The target was NapD from Planctomycetota, possibly a single domain of the protein: MPTSGLVITFESEISDRDELLRLLRADPMITVGVVQDNKCAIVLESDSKQQDREYWEWIRSLAGVADLQVAFIGFEEGPESEPPA

The starting nanobody, numbered sequentially along its chain, was: QVQLQESGGGLVQPGGSLRLSCAASGSISSIFEVGWYRQAPGKQRELVAAIFSSGSTLYADSVKGRFTISRDNAKNTVYLQMNSLKPEDTAVYYCTAIYPREPPRYWGQGTQVTVSS

Predicted structure:
């Protein structure tokens, strides 16, 4: 499953970035990391490369978002192995 | 897909008010964000106001306190109440919508708002 680390830059001329943060935190596929100034680090875990790209474009297009930068992309093999029984 | 149709634009004097309406072809309760962008001649299109499915709102700093976005789910309509209008508010106003977690953003045709003496 793809994992991407993203940096969101919020528009500097909007009145309430806390509402955008609340909306991002409510998404089960998104983990919000460091928030500093007008930037927010997130980790996105999606089901496929196609879904990952759709998420990126969706976030980039949201009202109040000025930019989205991809910091890293990682992939995991299928379900993580458990110790052998 | 959604179709959006704006109405309520026109000519108004500085300090006046207008109410824009945006009728949607489908239920707006299933849309993640509905809002208004505007574009003045020679300028880039900019966010004016947005209302999210959660009920949360965002406003450009330039309109906060003067404009109010609201929605009526029963009428499938989003409103922008614009008060204390200034010449700088002159632009074409576009209704927009985006669905959860998928592009693209949908746009109406636009309605002209002109604030002039």
């Amino acid at each position: 499953m793809p994992t991407s680390g993203l940096v969101i830059t919020f528009e500097s001329e909007i009145s309430d970035r806390d509402e955008l943060l609340r909306l991002l935190r409510a998404d089960p596929m998104i983990t919000v990391g460091v928030v500093q100034d007008n930037k927010c680090a997130i980790v996105l875990e999606s089901d496929s490369k196609q879904q990952d790209r759709e998420y990126w474009e969706w976030i980039r297009s949201l009202a109040g978002v000025a930019d989205l930068q991809v910091a890293f992309i990682g992939f995991e093999e299928g379900p993580e192995s458990e110790p052998p029984a | 897909q959604v179709q959006l149709q704006e109405s309520g634009g026109g000519l108004v004097q500085p300090g006046g008010s207008l109410r824009l309406s945006c009728a949607a072809s489908g239920s707006i309760s299933s849309i993640f964000e509905v809002g208004w962008y505007r574009q003045a001649p020679g300028k880039q299109r900019e966010l004016v106001a947005a209302i999210f499915s959660s009920g949360s709102t965002l406003y450009a700093d330039s309109v906060k306190g003067r404009f109010t976005i609201s929605r009526d789910n029963a009428k499938n309509t989003v409103y922008l109440q614009m008060n204390s209008l200034k010449p700088e508010d002159t632009a074409v106003y576009y209704c927009t919508a985006i669905y959860p977690r998928e592009p693209p953003r949908y746009w109406g045709q636009g309605t002209q708002v002109t604030v002039s003496s």

All structures and outcomes described here came from computational prediction, and no affinity was measured.

The first mutant carried the nanobody changes Glu33→Tyr in CDR1 and Ala50→Ser in CDR2. Glu33 had rested against target Ala63 and hydrogen-bonded to its backbone, while Ala50 only grazed that residue. The calculation strongly disfavored the pair, and the starting design remained the current lead. No reliable binding pose emerged. A bulky tyrosine may have been unable to replace the glutamate's backbone bond, though the serine could also have contributed.

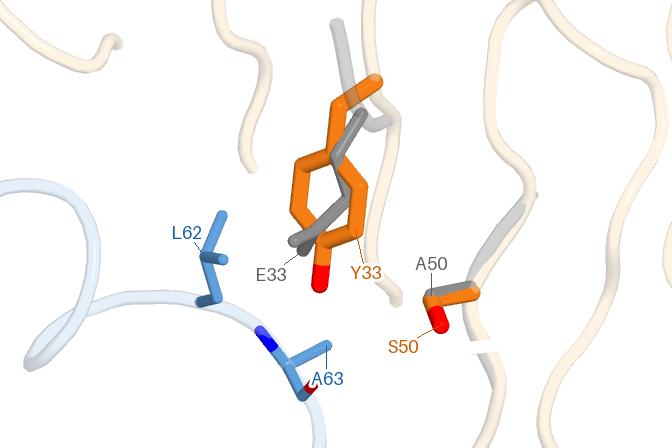
Glu33→Tyr and Ala50→Ser overlaid on the earlier pose near target Leu62 and Ala63, with old side chains in gray, new ones in orange and target residues in blue. Dashes in these pictures mark polar contacts in a single prediction; only those that persist from model to model count as bonds in the text.

Next came Tyr59→Val in CDR2 and Arg105→Lys in CDR3. Tyr59 had hydrogen-bonded through its backbone to target Ser15, and Arg105 to the backbone of target Ser61. The modelled interaction got stronger, and this mutant became the current lead. Val59 merely brushed target Ile14. Lys105 kept the hydrogen bond, and both it and the binder's Ile98 now packed against Ser61. A closer fit there may have outweighed the lost Ser15 bonds, but neither change was isolated.

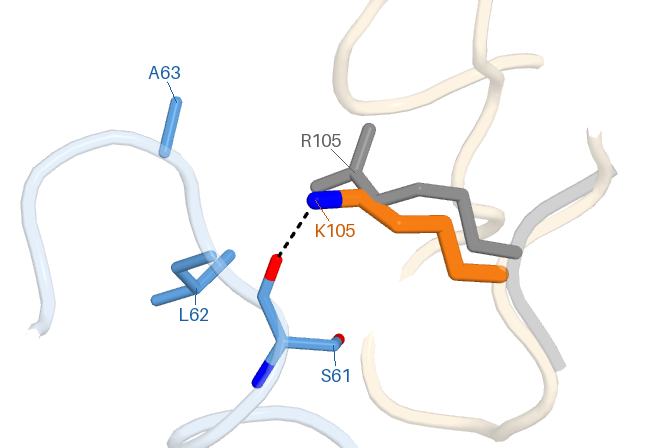
Arg105→Lys beside target Ser61, Leu62 and Ala63.

Ser56→Gly in CDR2 was paired with Pro100→Asp in CDR3. Ser56 had leaned on target Glu19 and hydrogen-bonded to it, whereas Pro100 hardly reached target Trp58. This combination was heavily disfavored and gave no dependable pose. Both changes could loosen their loops, but the contacts did not show why the pair fared so poorly.

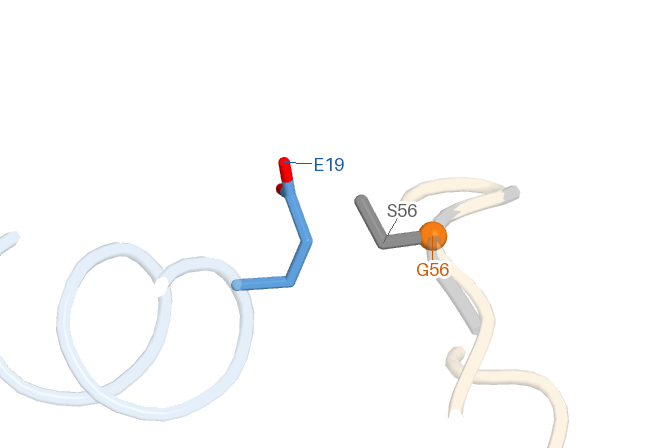
Ser56→Gly overlaid on the earlier pose near target Glu19.

Another mutant combined Ala50→Arg with Ile98→Val in CDR3. Ala50 had lain at the edge of contact with target Ala63, and Ile98 had packed against target Trp58 and Ser61. The modelled interaction got much weaker, with no trustworthy placement of the nanobody. Arginine may have been too large for the alanine's space, or the shorter valine may have left a gap against the target's helix.

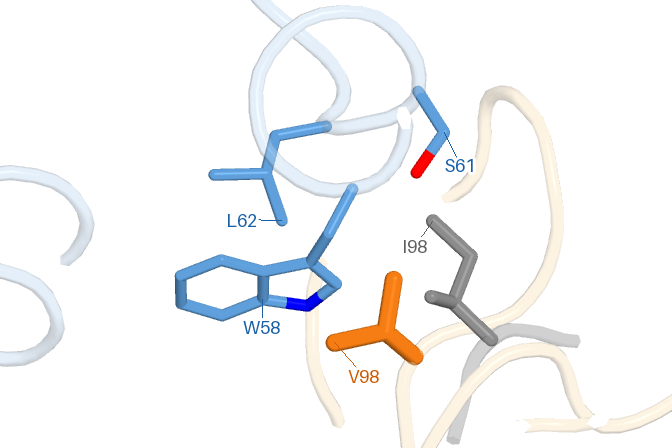
Ile98→Val near target Trp58, Ser61 and Leu62.

Leu58→Ile in CDR2 was tried with Glu102→Arg in CDR3. The binder's Leu58 had sat against target Ile14 and Ala63, and Glu102 had only skimmed target Trp58. The calculation was essentially indifferent, so the current lead stayed. Ile58 held on to Ala63 and exchanged Ile14 for target Leu20, while Arg102 lightly touched target Glu54 and Trp58. The binder's Ile98 lost its packing on Trp58. These small gains and losses may have cancelled.

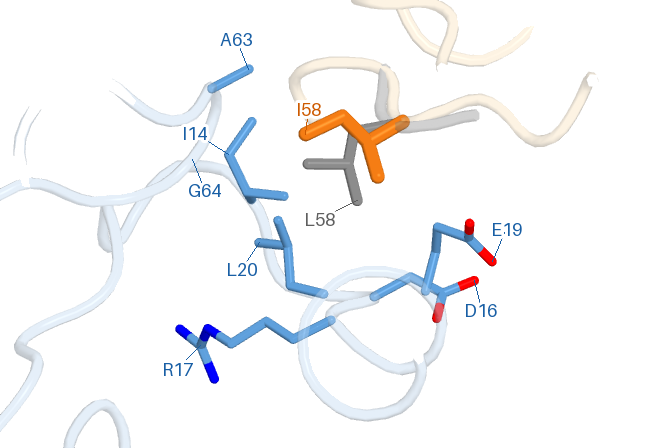
Leu58→Ile among target Ile14, Leu20, Ala63 and their neighbors.

Leu58→Tyr and Arg101→Tyr introduced aromatic rings in CDR2 and CDR3. Leu58 had contacted target Ile14 and Ala63. Arg101 had formed a salt bridge with target Asp27 and lain against target Tyr55 and Trp58. The calculation came down heavily against this mutant and could not place it with confidence. Tyrosine lacked the charge to pair with Asp27, and at binder position 58 it may have crowded a patch suited to smaller side chains.

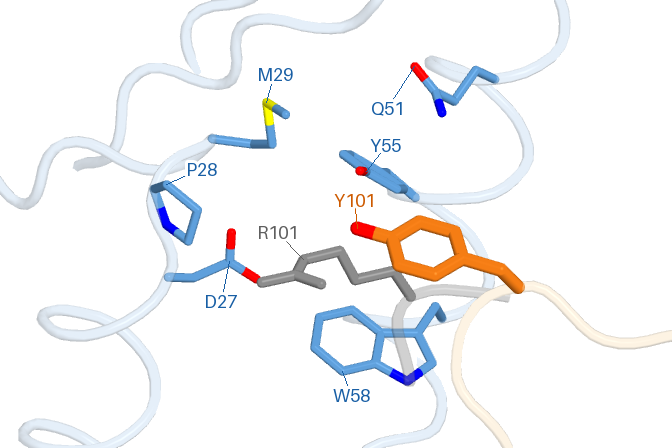
Arg101→Tyr overlaid on the earlier pose near target Asp27, Tyr55 and Trp58.

Arg101→Gly was combined with Lys105→Arg, both in CDR3. Arg101 had engaged target Asp27, Tyr55 and Trp58, and Lys105 had packed and hydrogen-bonded at target Ser61. A far weaker modelled interaction resulted, without a convincing pose. Since the starting design had accommodated arginine at 105, removal of the Arg101 side chain was the likelier cause.

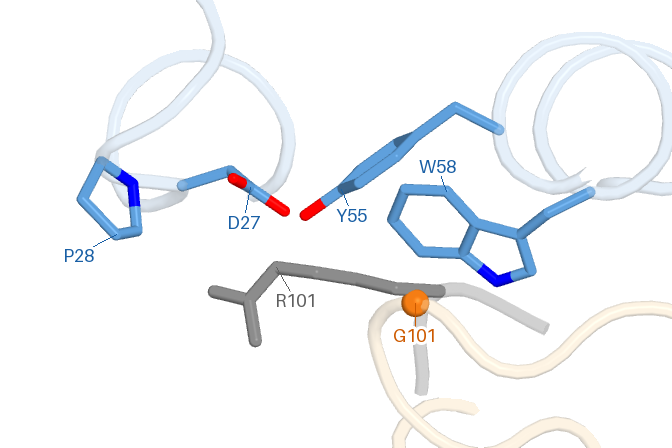
Arg101→Gly near target Asp27, Pro28, Tyr55 and Trp58.

The following mutant contained Ser56→His and Arg101→Trp. Ser56 had supplied a hydrogen bond to target Glu19, and Arg101 had bridged to target Asp27 alongside Tyr55 and Trp58. It was sharply disfavored, and its position on the target was uncertain. Tryptophan could in principle pack against aromatic neighbors but could not form the salt bridge. The larger histidine may also have fitted badly beside Glu19.

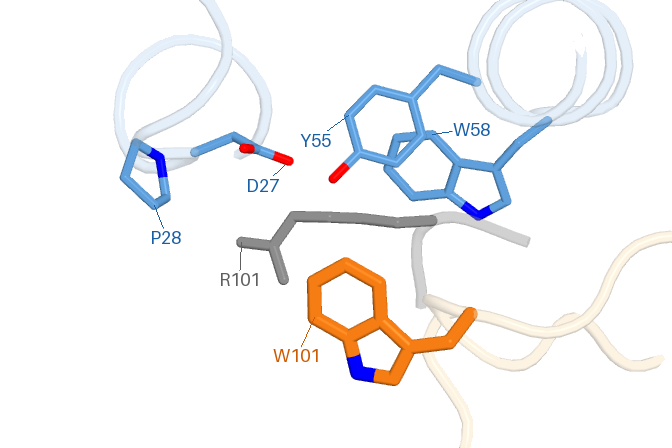
Arg101→Trp overlaid on the earlier pose near target Asp27, Tyr55 and Trp58.

Arg101→Gly was then tested with Glu102→Ser. Arg101 had reached target Asp27, Tyr55 and Trp58, while Glu102 had made only glancing contact with Trp58. The modelled interaction weakened greatly. This time a pose was available: Gly101 scarcely touched Tyr55 and Trp58, the salt bridge was gone, and Ser102 remained marginal. Because position 102 had contributed little direct contact, the missing arginine seemed the main reason.

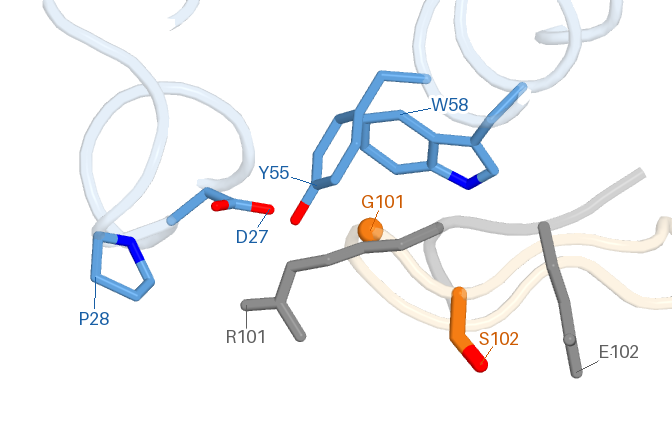
Arg101→Gly and Glu102→Ser near target Asp27, Tyr55 and Trp58.

Leu58→Ser was accompanied by Pro104→Gln in CDR3. Leu58 had made nonpolar contacts with target Ile14 and Ala63, and Pro104 had no persistent contact with the target. The calculation disfavored the mutant by a wide margin and settled on no clear pose. A small polar serine probably covered the hydrophobic patch poorly, although losing the proline might also have altered the shape of CDR3.

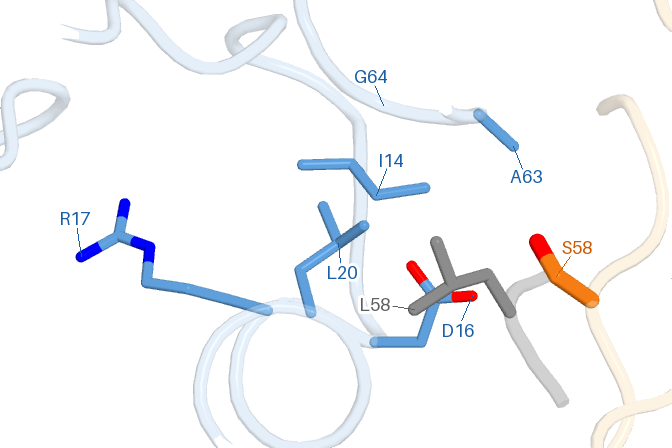
Leu58→Ser near target Ile14, Leu20 and Ala63.

Phe52→Leu in CDR2 and Ile98→Leu in CDR3 both exchanged one hydrophobic residue for another. Phe52 had packed against target Leu23, and Ile98 against target Trp58 and Ser61. The modelled interaction got weaker, and the current lead was kept. Leu52 only brushed target Glu19 and Leu23, whereas Leu98 kept its predecessor's contacts and added target Leu62. On target Trp58, the binder's Pro103 gained packing and Arg101 lost it. Either the smaller side chain at 52 or this rearrangement of CDR3 could have explained the decline.

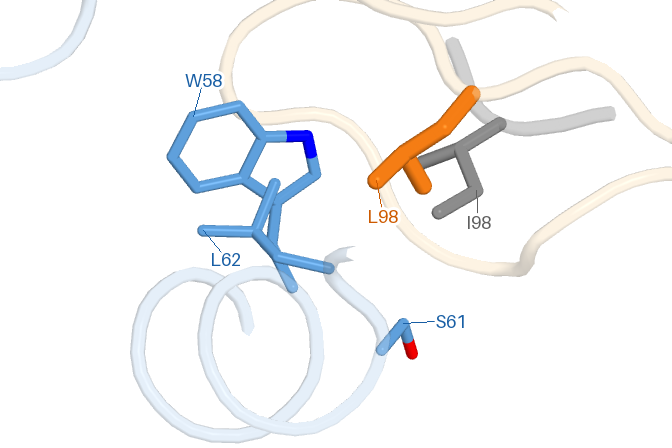
Ile98→Leu beside target Trp58, Ser61 and Leu62.

Pro100→Leu and Lys105→Ile made CDR3 more hydrophobic. Pro100 had been in faint contact with target Trp58, and Lys105 had lain against target Ser61, donating a hydrogen bond to its backbone. The pair was strongly disfavored, leaving no credible pose. Isoleucine had no side-chain donor for that bond, a plausible cost that could not be separated from the effect of Leu100.

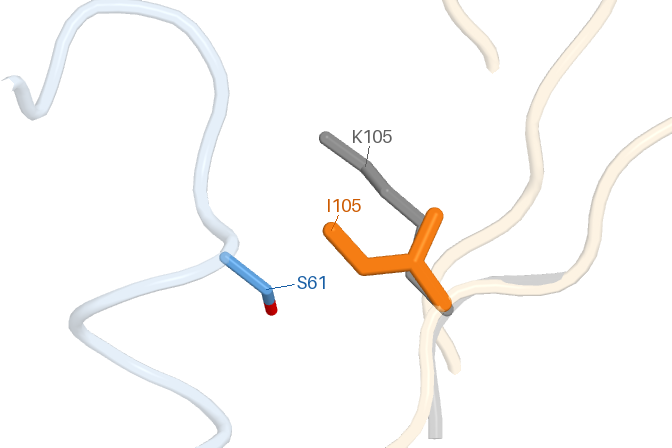
Lys105→Ile overlaid on the earlier pose near target Ser61.

Ser56→Gly and Leu58→Ile were brought together in CDR2. Ser56 had hydrogen-bonded to target Glu19, and Leu58 had rested on target Ile14 and Ala63. The calculation favored this mutant, which became the current lead while retaining Val59 and Lys105. Gly56 had little contact with Glu19, but Ile58 now reached target Leu20 as well as Ile14 and Ala63. The binder's framework Lys64 also gained a salt bridge with target Asp16. Glycine may have let the loop settle so that isoleucine covered more of the patch. Neither change had brought a gain with its earlier partner, so the benefit appeared to depend on context.

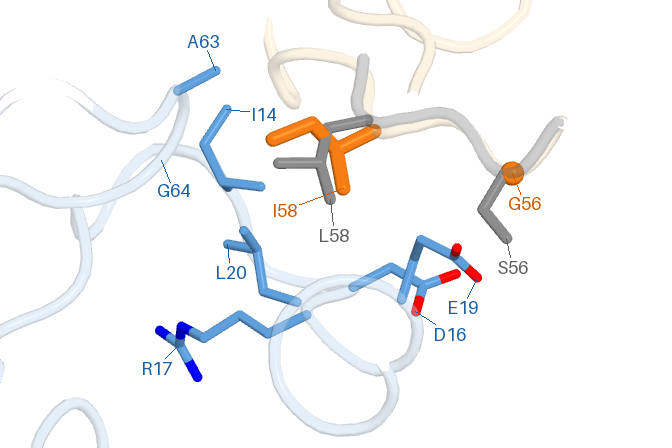
Leu58→Ile and Ser56→Gly near target Ile14, Asp16, Glu19, Leu20 and Ala63.

Ser54→Glu in CDR2 was joined by Arg101→Met. In the current lead, Ser54 had hydrogen-bonded to target Glu19. Arg101 had formed its salt bridge with target Asp27, hydrogen-bonded to target Tyr55, and packed against target Pro28, Tyr55 and Trp58. The modelled interaction became far weaker. The nanobody shifted, neither new residue held a steady contact, and the binder's Phe52 left target Leu20. Repulsion between the new glutamate and Glu19 may have added to the loss of the arginine's charge.

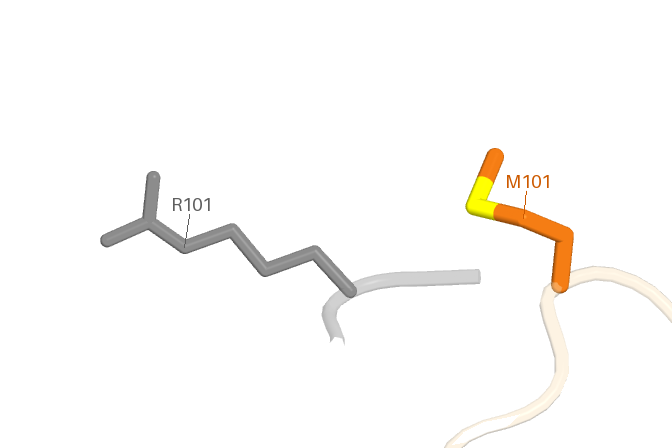
Arg101→Met with the old binder overlaid on the new pose, where no target residue was close enough to draw.

Pro100→Ser and Arg101→Val altered adjacent CDR3 residues. Pro100 had just grazed target Trp58, while Arg101 had spanned target Asp27, Pro28, Tyr55 and Trp58. The calculation strongly disfavored them and produced no well-defined pose. Short, uncharged valine presumably could replace neither the arginine's reach nor its polar bonds, and the serine's share was unknown.

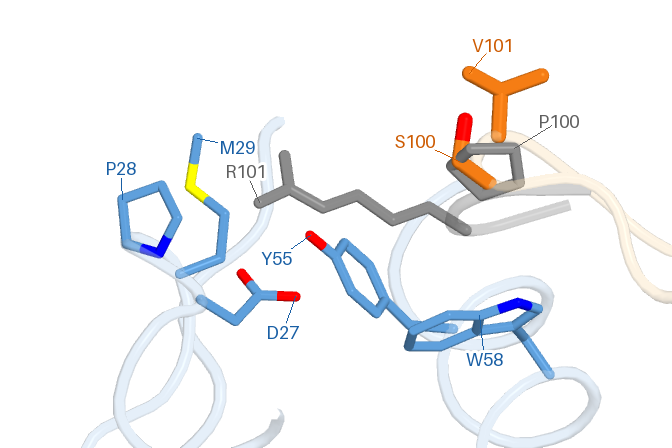
Arg101→Val and Pro100→Ser overlaid on the earlier pose near target Asp27, Tyr55 and Trp58.

Ser54→Asp and Lys105→Glu placed acidic residues in CDR2 and CDR3. Ser54 had hydrogen-bonded to target Glu19, and Lys105 to the backbone of target Ser61. Here the modelled interaction was much weaker, and no pose could be trusted. Both changes traded a hydrogen-bond donor for a carboxylate, probably a poor match for Glu19 and for a backbone carbonyl.

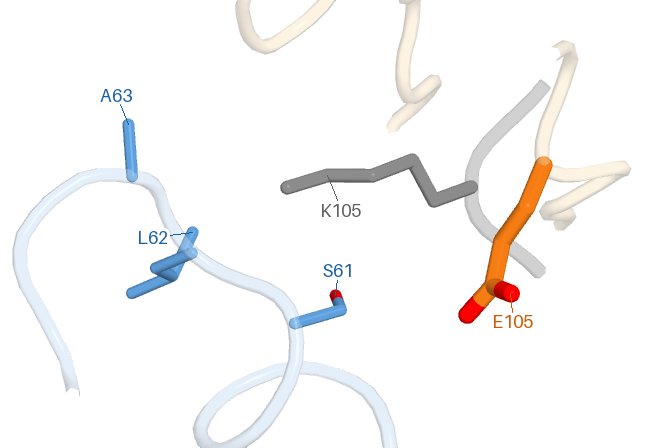
Lys105→Glu overlaid on the earlier pose near target Ser61, Leu62 and Ala63.

Phe52→Gly was tested alongside Arg101→Lys. Phe52 had covered target Glu19, Leu20 and Leu23, and Arg101 had engaged target Asp27, Pro28, Tyr55 and Trp58. This mutant was heavily disfavored, with no reliable pose. Lysine kept the charge but lacked the flat guanidinium group that suits aromatic neighbors. Removing the Phe52 ring could have been costly enough by itself, however, so whether lysine could serve at 101 remained open.

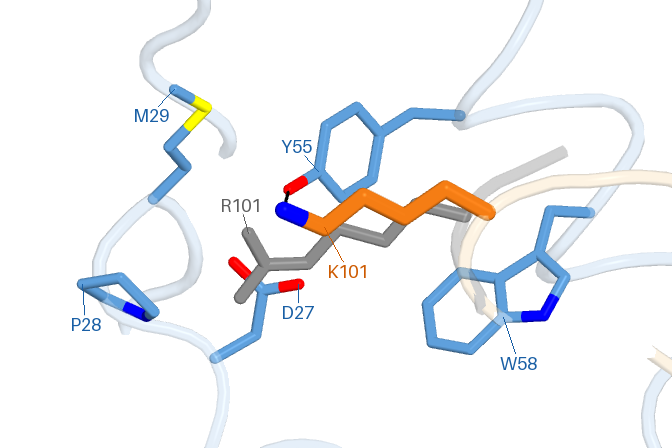
Arg101→Lys near target Asp27, Tyr55 and Trp58.

Pro100→Asp was paired with Glu102→Arg in CDR3. Both old residues had only skimmed target Trp58. The modelled interaction got stronger, and the mutant became the current lead. Asp100 stayed peripheral, while Arg102 packed against target Glu54, possibly helped by their opposite charges, although no salt bridge was seen. The binder also lost Phe32's packing on target Leu62, Tyr99's backbone hydrogen bond to target Trp58, and Arg101's hydrogen bond to target Tyr55. The contacts therefore explained the gain only in part, and neither change had yielded an improvement in its earlier pairing.

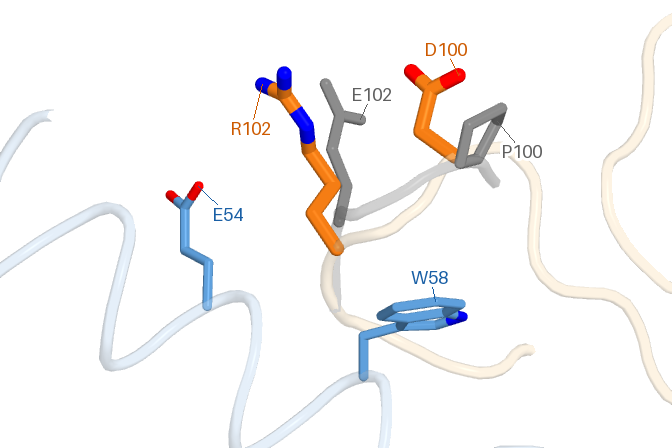
Glu102→Arg and Pro100→Asp near target Glu54 and Trp58.

That mutant was the best design overall. It carried Ser56→Gly, Leu58→Ile, Tyr59→Val, Pro100→Asp, Glu102→Arg and Arg105→Lys, had a confidently predicted interface, and was strongly favored over the start.

Its sequence was: QVQLQESGGGLVQPGGSLRLSCAASGSISSIFEVGWYRQAPGKQRELVAAIFSSGGTIVADSVKGRFTISRDNAKNTVYLQMNSLKPEDTAVYYCTAIYDRRPPKYWGQGTQVTVSS

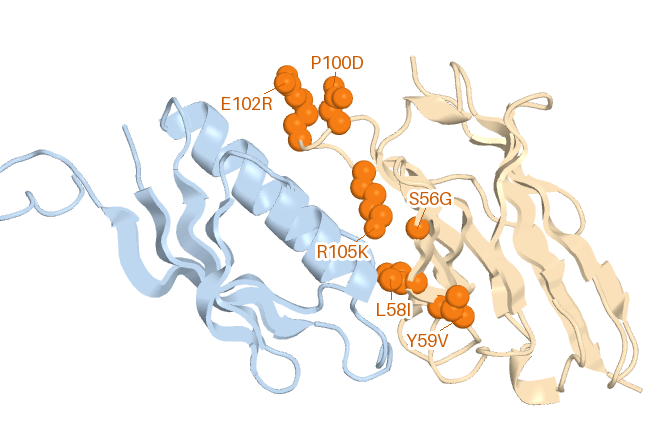
The whole final complex, with the target in pale blue, the binder in pale orange and the side chains that differ from the start as orange spheres.

Against NapD, the predictions favored a binder with arginine at 101, paired with target Asp27 and lying against target Tyr55 and Trp58. Every mutant that replaced it was strongly disfavored, though each carried a second change. Hydrophobic packing surrounded this anchor: binder Phe32 on target Leu23 and Trp58, Phe52 on target Glu19 and Leu23, and Ile98 on target Trp58 and Ser61. Binder position 58 suited a medium aliphatic side chain, with isoleucine covering target Ile14, Leu20 and Ala63 in the company of Gly56.

The favored polar contacts came from a small donor, binder Ser54, facing target Glu19, and from lysine or arginine at 105 reaching the backbone of target Ser61. Binder Glu33 bonded to the backbone of target Ala63, and framework Asp61 to target Glu13 and Ser15. Binder Arg102 and Pro103 rested against the acidic stretch around target Glu54.

The predictions argued for avoiding acidic residues at binder positions 54 and 105, smaller side chains at 52, tyrosine or serine at 58, and probably bulky replacements at 33 and 50. All these preferences were inferred from paired changes, and positions 56 and 100 showed that the same change could appear in both a favored and a strongly disfavored mutant.